# Side-chain swaps in a nanobody against a cupin protein

The target was a cupin type-2 domain-containing protein, and the sequence used may represent a single domain of it.

Target sequence: MTKSSPYFIRPETVSGFGFDWGQLTLTVGPEVNGAERFSGGIVDVAPGGGHARHNHPGAEEIILVMSGTGEQMVEDEDGNPVTQQVGAGCTIYVPESRFHSTLNTGDTPMQLFVVYSPAGPEQALRELPDFRLLPPGA

The binder was a nanobody (VHH) of 117 residues with this starting sequence: QVQLVESGGGLVQPGGSLRLSCAASRSLDDFFRVGWYRQAPGKERESVASHYRGGYIYYADSVKGRFTISRDNAKNTVYLQMNSLKPEDTAVYYCTTQDFWTGRYSWGQGTQVTVSS

A model of the two together, with the target as the first chain:
Amino acid sequence: MTKSSPYFIRPETVSGFGFDWGQLTLTVGPEVNGAERFSGGIVDVAPGGGHARHNHPGAEEIILVMSGTGEQMVEDEDGNPVTQQVGAGCTIYVPESRFHSTLNTGDTPMQLFVVYSPAGPEQALRELPDFRLLPPGA
Amino acid sequence: QVQLVESGGGLVQPGGSLRLSCAASRSLDDFFRVGWYRQAPGKERESVASHYRGGYIYYADSVKGRFTISRDNAKNTVYLQMNSLKPEDTAVYYCTTQDFWTGRYSWGQGTQVTVSS
């Protein structure tokens, strides 16, 4: 195992959160590099897969689409879904506790970078039925 | 709410086959995903296979090439064809669904599969 750095984190050096639809590789956060005010990492979504409607109580989220295409929903203040097709370069803002979902509508993997503030909402993903811990990998 | 009823479990010799069925009380189109989980004694529940509404299918590495998930929307039924069974496939198998709009899971009561000589 290559020794980790608190400033420069390579995804292959850290454990991943696996799901049937893909994975979250948390590259910044308290357990990864000691960051306290936010956490985040890379999300990989299989074609036709996705993360169903959920929220992060008490936390905001930034989602950047790095590659691929998808359907992103965020609920507005009244609970009504606001849905758009999104692709590389799109930034999605999820206000505190707001319900949202991501679906890969393309034929190729969709890759996202996510930030949660404050750190910690990603830990609730461990309770999902399809959660599994992935060992660090290449 | 949905009711899920599994059937097709039983005792089988190594190398044998079984087909599990899961009858749902609602249309399978109401769900983001349908799938099969299993739990062996003393182990955590693990996902075996999932069929997403958009067509994506997941299989656990331990069952790839041996198990096939399928669905019959007219009968609201999900199947798991299990071939080349091994003793390590011994578990209670659960049918599951995940609602698209709420994200909530529903579970069947489970059906026992035992692979033993």
């Amino acid at each position: 195992m290559t020794k980790s750095s608190p400033y420069f984190i390579r995804p292959e050096t850290v454990s991943g959160f696996g799901f049937d639809w893909g994975q979250l590789t948390l590259t910044v956060g308290p357990e990864v590099n000691g960051a306290e005010r936010f956490s985040g990492g890379i999300v990989d979504v299989a074609p036709g897969g996705g993360h169903a409607r959920h929220n992060h109580p008490g936390a905001e989220e930034i989602i950047l689409v790095m590659s691929g295409t998808g359907e992103q929903m965020v609920e507005d203040e009244d609970g009504n879904p606001v849905t758009q097709q999104v692709g590389a370069g799109c930034t999605i803002y999820v206000p505190e506790s707001r319900f949202h979902s991501t679906l890969n509508t393309g034929d190729t993997p969709m890759q996202l970078f996510v930030v949660y503030s404050p750190a910690g909402p990603e830990q609730a993903l461990r309770e999902l039925p399809d959660f599994r811990l992935l060992p660090p990998g290449a | 709410q949905v009711q899920l009823v599994e059937s097709g479990g039983g005792l089988v010799q190594p190398g044998g086959s079984l087909r599990l069925s899961c009858a749902a009380s609602r249309s399978l189109d109401d769900f983001f995903r349908v799938g099969w989980y299993r739990q062996a004694p003393g182990k955590e529940r693990e996902s075996v296979a999932s069929h997403y509404r958009g067509g994506y299918i997941y299989y656990a590495d331990s069952v790839k090439g041996r198990f096939t998930i399928s669905r019959d929307n007219a009968k609201n039924t999900v199947y798991l064809q299990m071939n080349s069974l091994k003793p390590e496939d011994t578990a209670v198998y659960y049918c599951t669904t995940q609602d698209f709009w709420t994200g909530r899971y529903s579970w069947g009561q489970g059906t026992q599969v035992t692979v033993s000589s």

Residues are numbered sequentially along each chain, not by an antibody scheme. The site on the target combined strand residues G48 to H51, E71, T102, L103 and R132 with loop residues D20, W21, A46, P47, A52, R53, P129 and D130.

In the starting design, CDR1 lay against target G50, A52 and L103, and CDR2 covered the area around target D20, W21, G48 and G49. Binder Y37, Y105 and W107 gathered around target P129. Each round tested one or two swaps against the reference, meaning the best design up to that point. All structures and binding effects were computed, and none was measured.

## CDR1 and the CDR3 edge

In round 1, predicted affinity for the R33F/T102S variant went up. Binder R33 had formed a salt bridge with target D20, whereas F33 found no stable partner. Binder position 102 only grazed target R53, as either threonine or serine. Binder S50 also lost contact with target D20, binder Y52 with target W21, and binder Y58 gave up its hydrogen bond to target R132. These losses did not explain the gain, and neither swap could be credited alone. Both were carried forward.

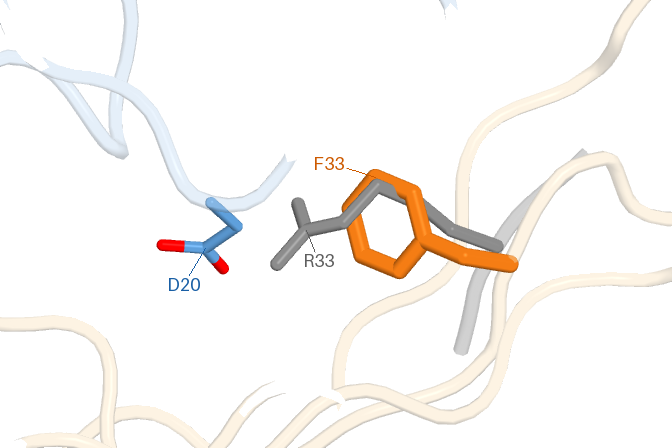
The R33F swap beside target D20, with the old side chain in gray, the new one in orange and the target residue in blue. Here and below, any dashes link polar atoms that lie close in one sampled model; the discussion ignores those that don't recur across predictions.

In round 2, the F100L variant outperformed the reference in modelled binding. Binder F100 had brushed target A52, R53 and S101, and the smaller leucine brushed only R53. Binder F32 exchanged contact with target L103 for H51, while binder Y52 settled against target W21 and G49. Removing a bulky peripheral ring may have let the other loops seat better. The swap was kept, making R33F/F100L/T102S the reference.

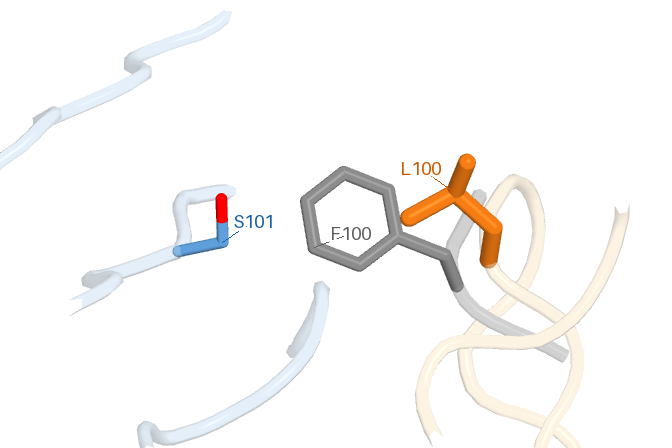
The F100L swap, shown with target S101.

## The CDR2 loop and its neighbours

Round 3 tested G55S/Y58R: computed binding deteriorated sharply. In the reference, binder G55 lay just within reach of target G48, and binder Y58 rested on target D20. The variant could not be placed reliably on the target, so there were no new contacts to interpret and no way to apportion the loss. An arginine near an aspartate was evidently no guarantee of improvement. Neither swap was kept.

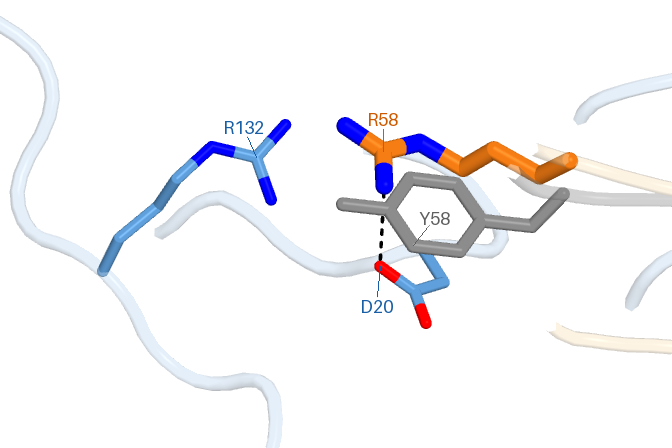
The Y58R swap, shown with target D20 and R132.

The outcome of G54N/S102D in round 4 was a large predicted loss of binding. Binder G54 had made a hydrogen bond to target G48, backbone to backbone, whereas N54 merely leaned on that residue. Binder Y52 lost contact with target D20 and G49, and binder Y56 with target W21. Binder D102 stayed at the margin of target R53 despite their opposite charges. The changes suggested a disturbed CDR2 turn, although the two swaps were not separated. The reference stood.

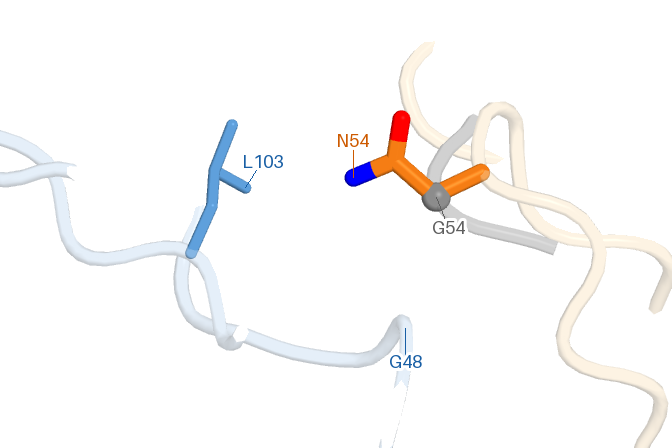
The G54N swap, shown with target G48 and L103.

With G55T in round 5, the modelled affinity of the binder fell. The glycine had lightly touched target G48, and threonine made no lasting contact. Binder Y52 and Y56 both lost target G49, and binder W101 lost a backbone hydrogen bond with target R53. Glycine can adopt backbone angles that a branched residue disfavors, so threonine may have reshaped the turn between the two tyrosines. The swap was discarded.

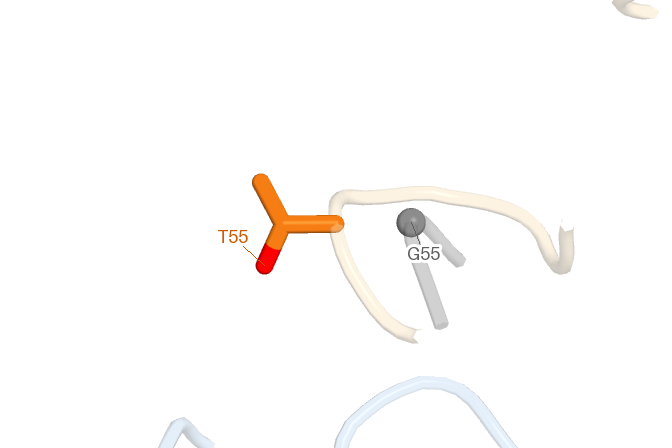
The G55T swap, with no target residue near enough to be drawn.

In round 6, predicted binding by the Y56F variant resembled that of the reference. Phenylalanine kept the ring contacts with target W21, A46, G48 and G49. The hydrogen bond to the backbone of target D20 disappeared, while one appeared between the backbones of binder F56 and target G48. The ring therefore seemed to matter more than the hydroxyl, which suits a surface where glycines leave flat peptide groups exposed. The reference retained Y56.

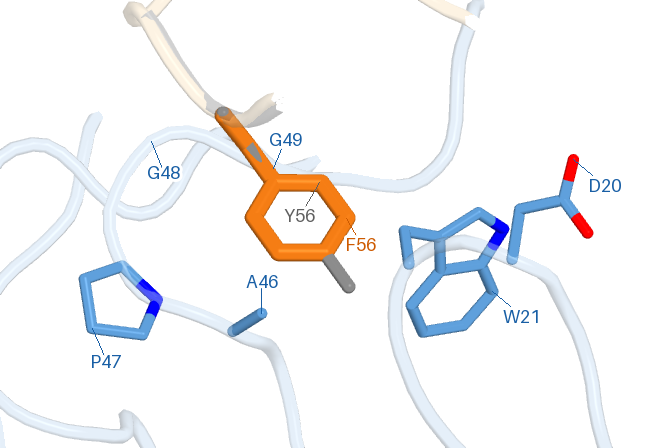
The Y56F swap among target D20, W21 and A46 to G49.

In round 7, predicted affinity for the Y52I variant went down steeply. Binder Y52 had lain against target D20, W21 and G49, and isoleucine reached only the latter two. Binder Y56 also lost its hydrogen bond to target D20 and its contact with target G49. New contacts from binder F32 to target L103 and from binder Y58 to target R132 did not compensate. A shorter, branched side chain probably filled this space less well and gave its neighbour less support. Y52 stayed.

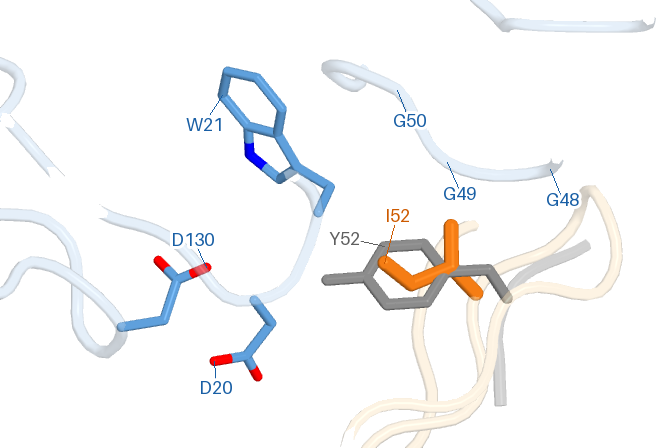
The Y52I swap among target D20, W21, G48 to G50 and D130.

In round 8, the F32V/G54N variant underperformed the reference by a wide margin in computed binding. Binder F32 had spanned target G50, H51 and A52, but valine covered only A52. Binder N54 touched target G48 and hydrogen-bonded to the backbone of target N104, in place of the glycine's backbone bond to G48. Binder Y52 lost target D20, and binder Y56 lost target W21. The reduced coverage, the altered turn or both could have been responsible, and the pair was dropped.

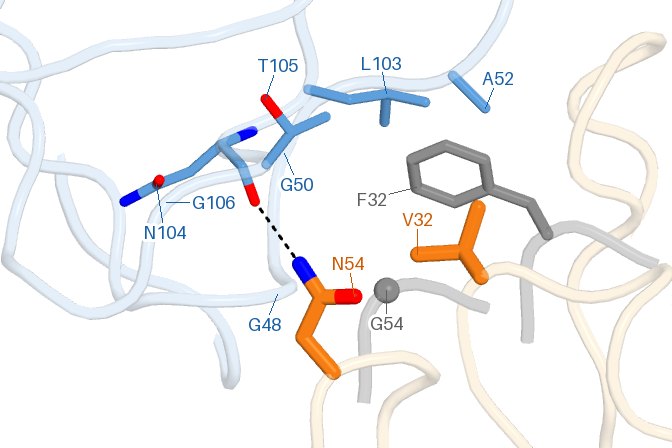
The F32V/G54N swaps, shown with target residues including G48, G50, A52, L103 and N104.

## The rim near target R53, P129 and D130

Round 9 tested F33K/S102T: modelled binding held steady. Binder K33 formed a salt bridge with target D130, where F33 had lacked a stable partner, and binder Y52 gained a hydrogen bond to the backbone of target W21. Binder position 102 still only skimmed target R53. The added polar interactions brought no net benefit, perhaps because they did little more than repay the cost of displacing water. The reference was unchanged.

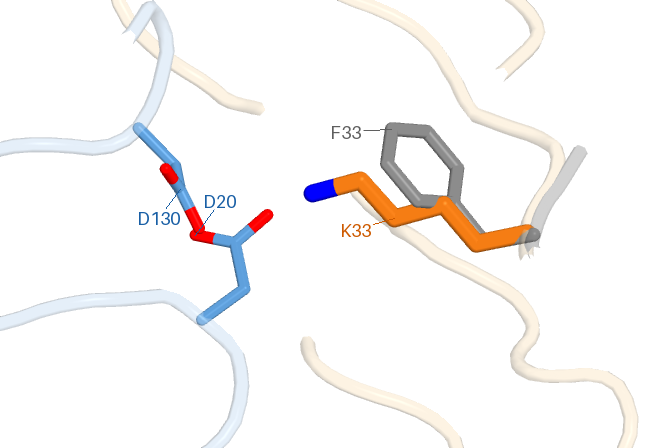
The F33K swap, shown with target D20 and D130.

The outcome of G54N/S102P in round 10 was a severe loss of predicted binding. The reference had a backbone hydrogen bond from binder G54 to target G48 and a glancing contact from binder S102 to target R53, but the variant yielded no trustworthy bound structure for comparison. Proline could have constrained CDR3. However, G54N had now accompanied a large loss with three different partners, making it the likelier common cause, though it was never tested alone. Both swaps were set aside.

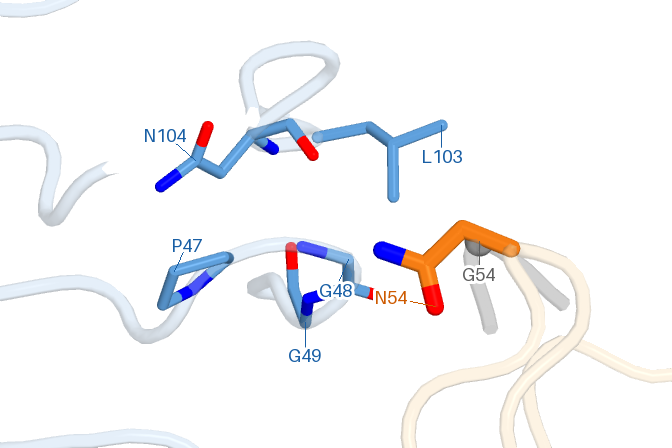
The G54N swap, with the variant laid onto the earlier design's pose, near target P47 to G49, L103 and N104.

With Y105R in round 11, expected affinity fell sharply. Binder Y105 had rested against target P129, which arginine hardly reached. Binder Y52 also lost target D20, while binder F32 gained target L103 and binder S102 gained a backbone hydrogen bond with target R53. Proline rings sit well on aromatic faces, and a flexible, charged side chain was probably a poor substitute for that surface. Y105 was retained.

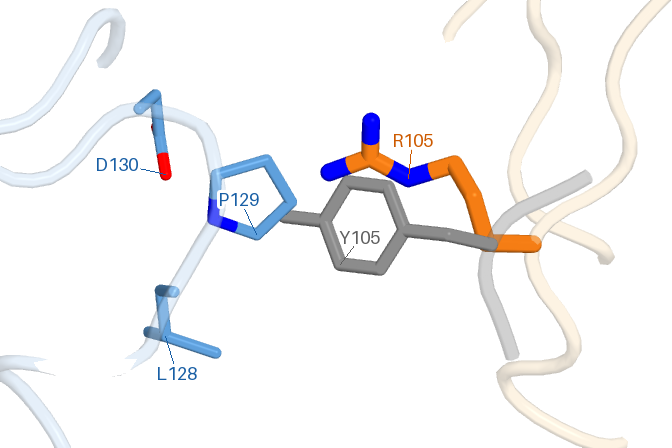
The Y105R swap, shown with target L128, P129 and D130.

## The surface around target W21 and G48 to G50

Round 12 tested F32Y/Y56E: predicted binding deteriorated greatly. In the reference, binder F32 covered target G50 to A52, and binder Y56 covered target W21, A46, G48 and G49. No dependable placement emerged for the variant. Replacing a ring with a carboxylate near target D20 seemed the more disruptive change, but an effect of the added hydroxyl at binder position 32 could not be excluded. Neither swap was adopted.

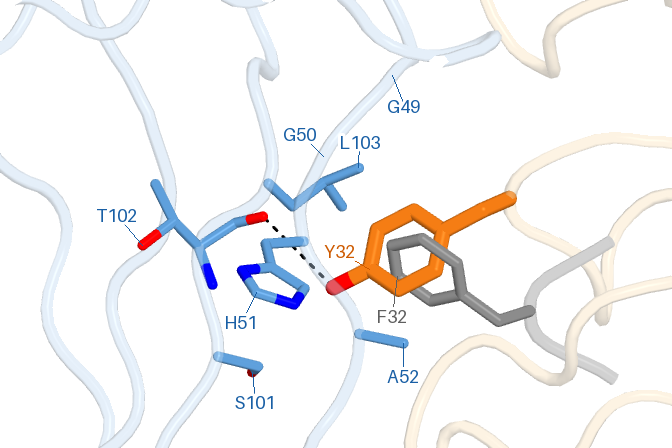
The F32Y swap among target G49 to A52 and S101 to L103.

In round 13, computed binding by the Y52L variant trailed far behind that of the reference. Leucine contacted target W21, G48 and G49 but no longer D20. Binder Y56 lost target W21 and its hydrogen bond to target D20. Binder F32 lost target A52 while gaining G49 and L103, and binder S50 met target D20. As with isoleucine, hydrophobicity alone appeared insufficient to replace the tyrosine, although the roles of its ring and hydroxyl were not separated. Y52 again stayed.

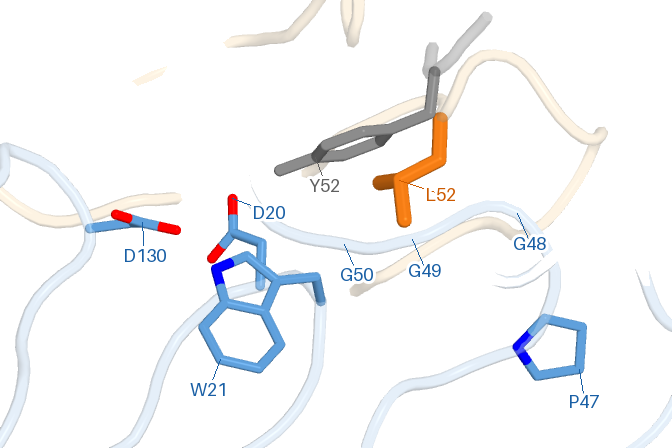
The Y52L swap among target D20, W21, P47 to G50 and D130.

In round 14, predicted affinity for the Y56N variant went down substantially. Asparagine hydrogen-bonded to the backbone of target P47 and still touched G48, but gave up target W21, A46 and G49 along with the bond to D20. Added contacts from binder F32 to target L103 and from binder Y58 to target R132 did not offset this. Beside the tolerated Y56F, this large loss pointed to broad ring coverage as the main contribution of the position. The swap was rejected.

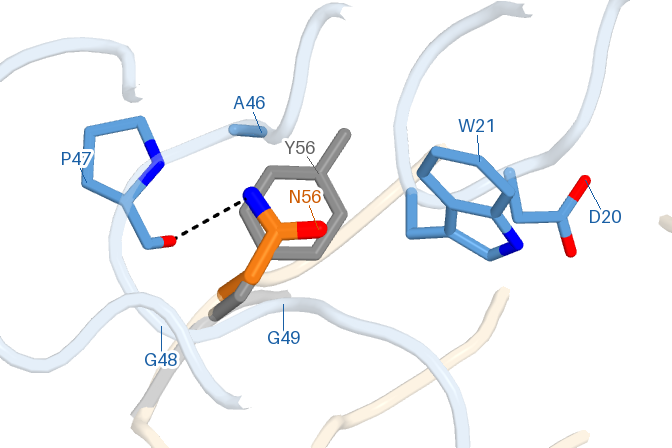
The Y56N swap among target D20, W21 and A46 to G49.

## CDR3 near target R53, E71 and P129

In round 15, the L100Q/S102T variant outperformed the reference in predicted binding. Binder Q100, like leucine, only grazed target R53. Binder T102 made a backbone hydrogen bond with that arginine, while binder W101 lost its own. The binder's R53, in CDR2, gained a salt bridge with target E71. Binder F32 regained target L103, and binder Y52 lost target D20, suggesting that this contact alone did not account for the tyrosine's value. A polar glutamine may have suited the edge of the interface, but neither swap was isolated. Both entered the new reference.

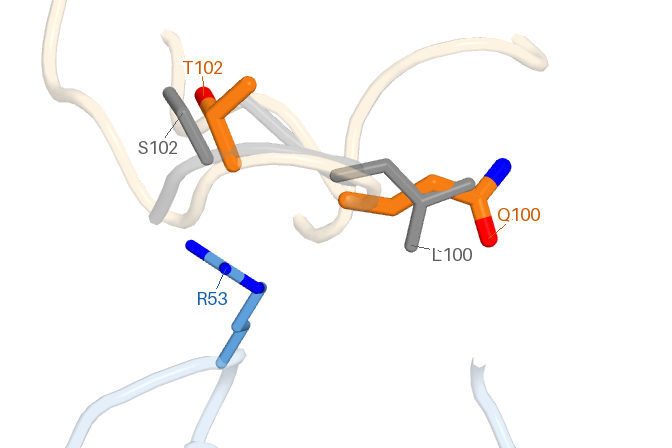
The L100Q/S102T swaps, shown with target R53.

The outcome of Q100Y/Y105I in round 16 was a loss of modelled binding. Binder Y100 made only glancing contact with target R53 and E71, and the salt bridge between binder R53 and target E71 disappeared. Binder I105 still lay against target P129. A ring at position 100 may have disturbed the bridge, or isoleucine may have matched the proline less well than tyrosine. Neither swap was carried forward.

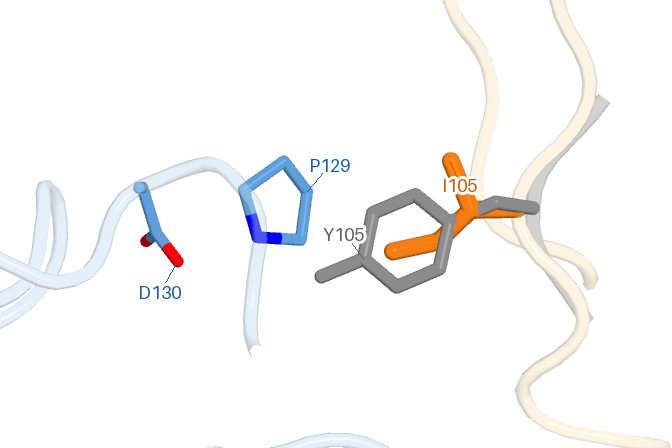
The Y105I swap, shown with target P129 and D130.

## The whole interface

The best design came from round 15. It differed from the start by R33F/F100Q, since binder position 102 had returned to threonine. Its predicted binding was far better than that of the starting design, and its interface was modelled with confidence.

Final sequence: QVQLVESGGGLVQPGGSLRLSCAASRSLDDFFFVGWYRQAPGKERESVASHYRGGYIYYADSVKGRFTISRDNAKNTVYLQMNSLKPEDTAVYYCTTQDQWTGRYSWGQGTQVTVSS

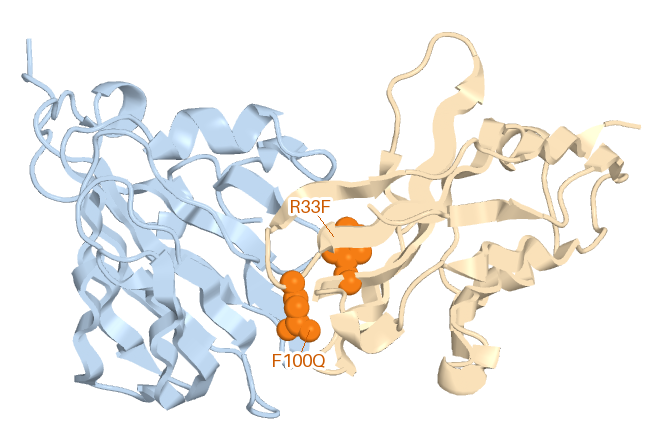
The final complex, with the target in pale blue, the binder in pale orange and the side chains that differ from the start as orange spheres.

The predictions favored a binder that laid aromatic side chains over the target's glycine-rich strand and nearby loops. Binder F32 covered target G50 to A52 and L103, binder Y52 met target W21 and G49, and either tyrosine or phenylalanine at binder position 56 covered target W21, A46, G48 and G49. Tyrosine was preferred at binder position 105, joining the untested framework residues Y37 and W107 around target P129. Glycines were favored at binder positions 54 and 55, with G54 bonding to the backbone of target G48.

The predicted gains came from the periphery. The best combination had phenylalanine at binder position 33, a non-aromatic glutamine at 100 and threonine at 102, accompanied by a salt bridge from binder R53 to target E71. The predictions argued against aliphatic replacements for binder Y52, small polar or charged residues at 56, arginine at 105, and added side chains in the CDR2 glycine turn. New hydrogen bonds did not make up for lost aromatic coverage of this site.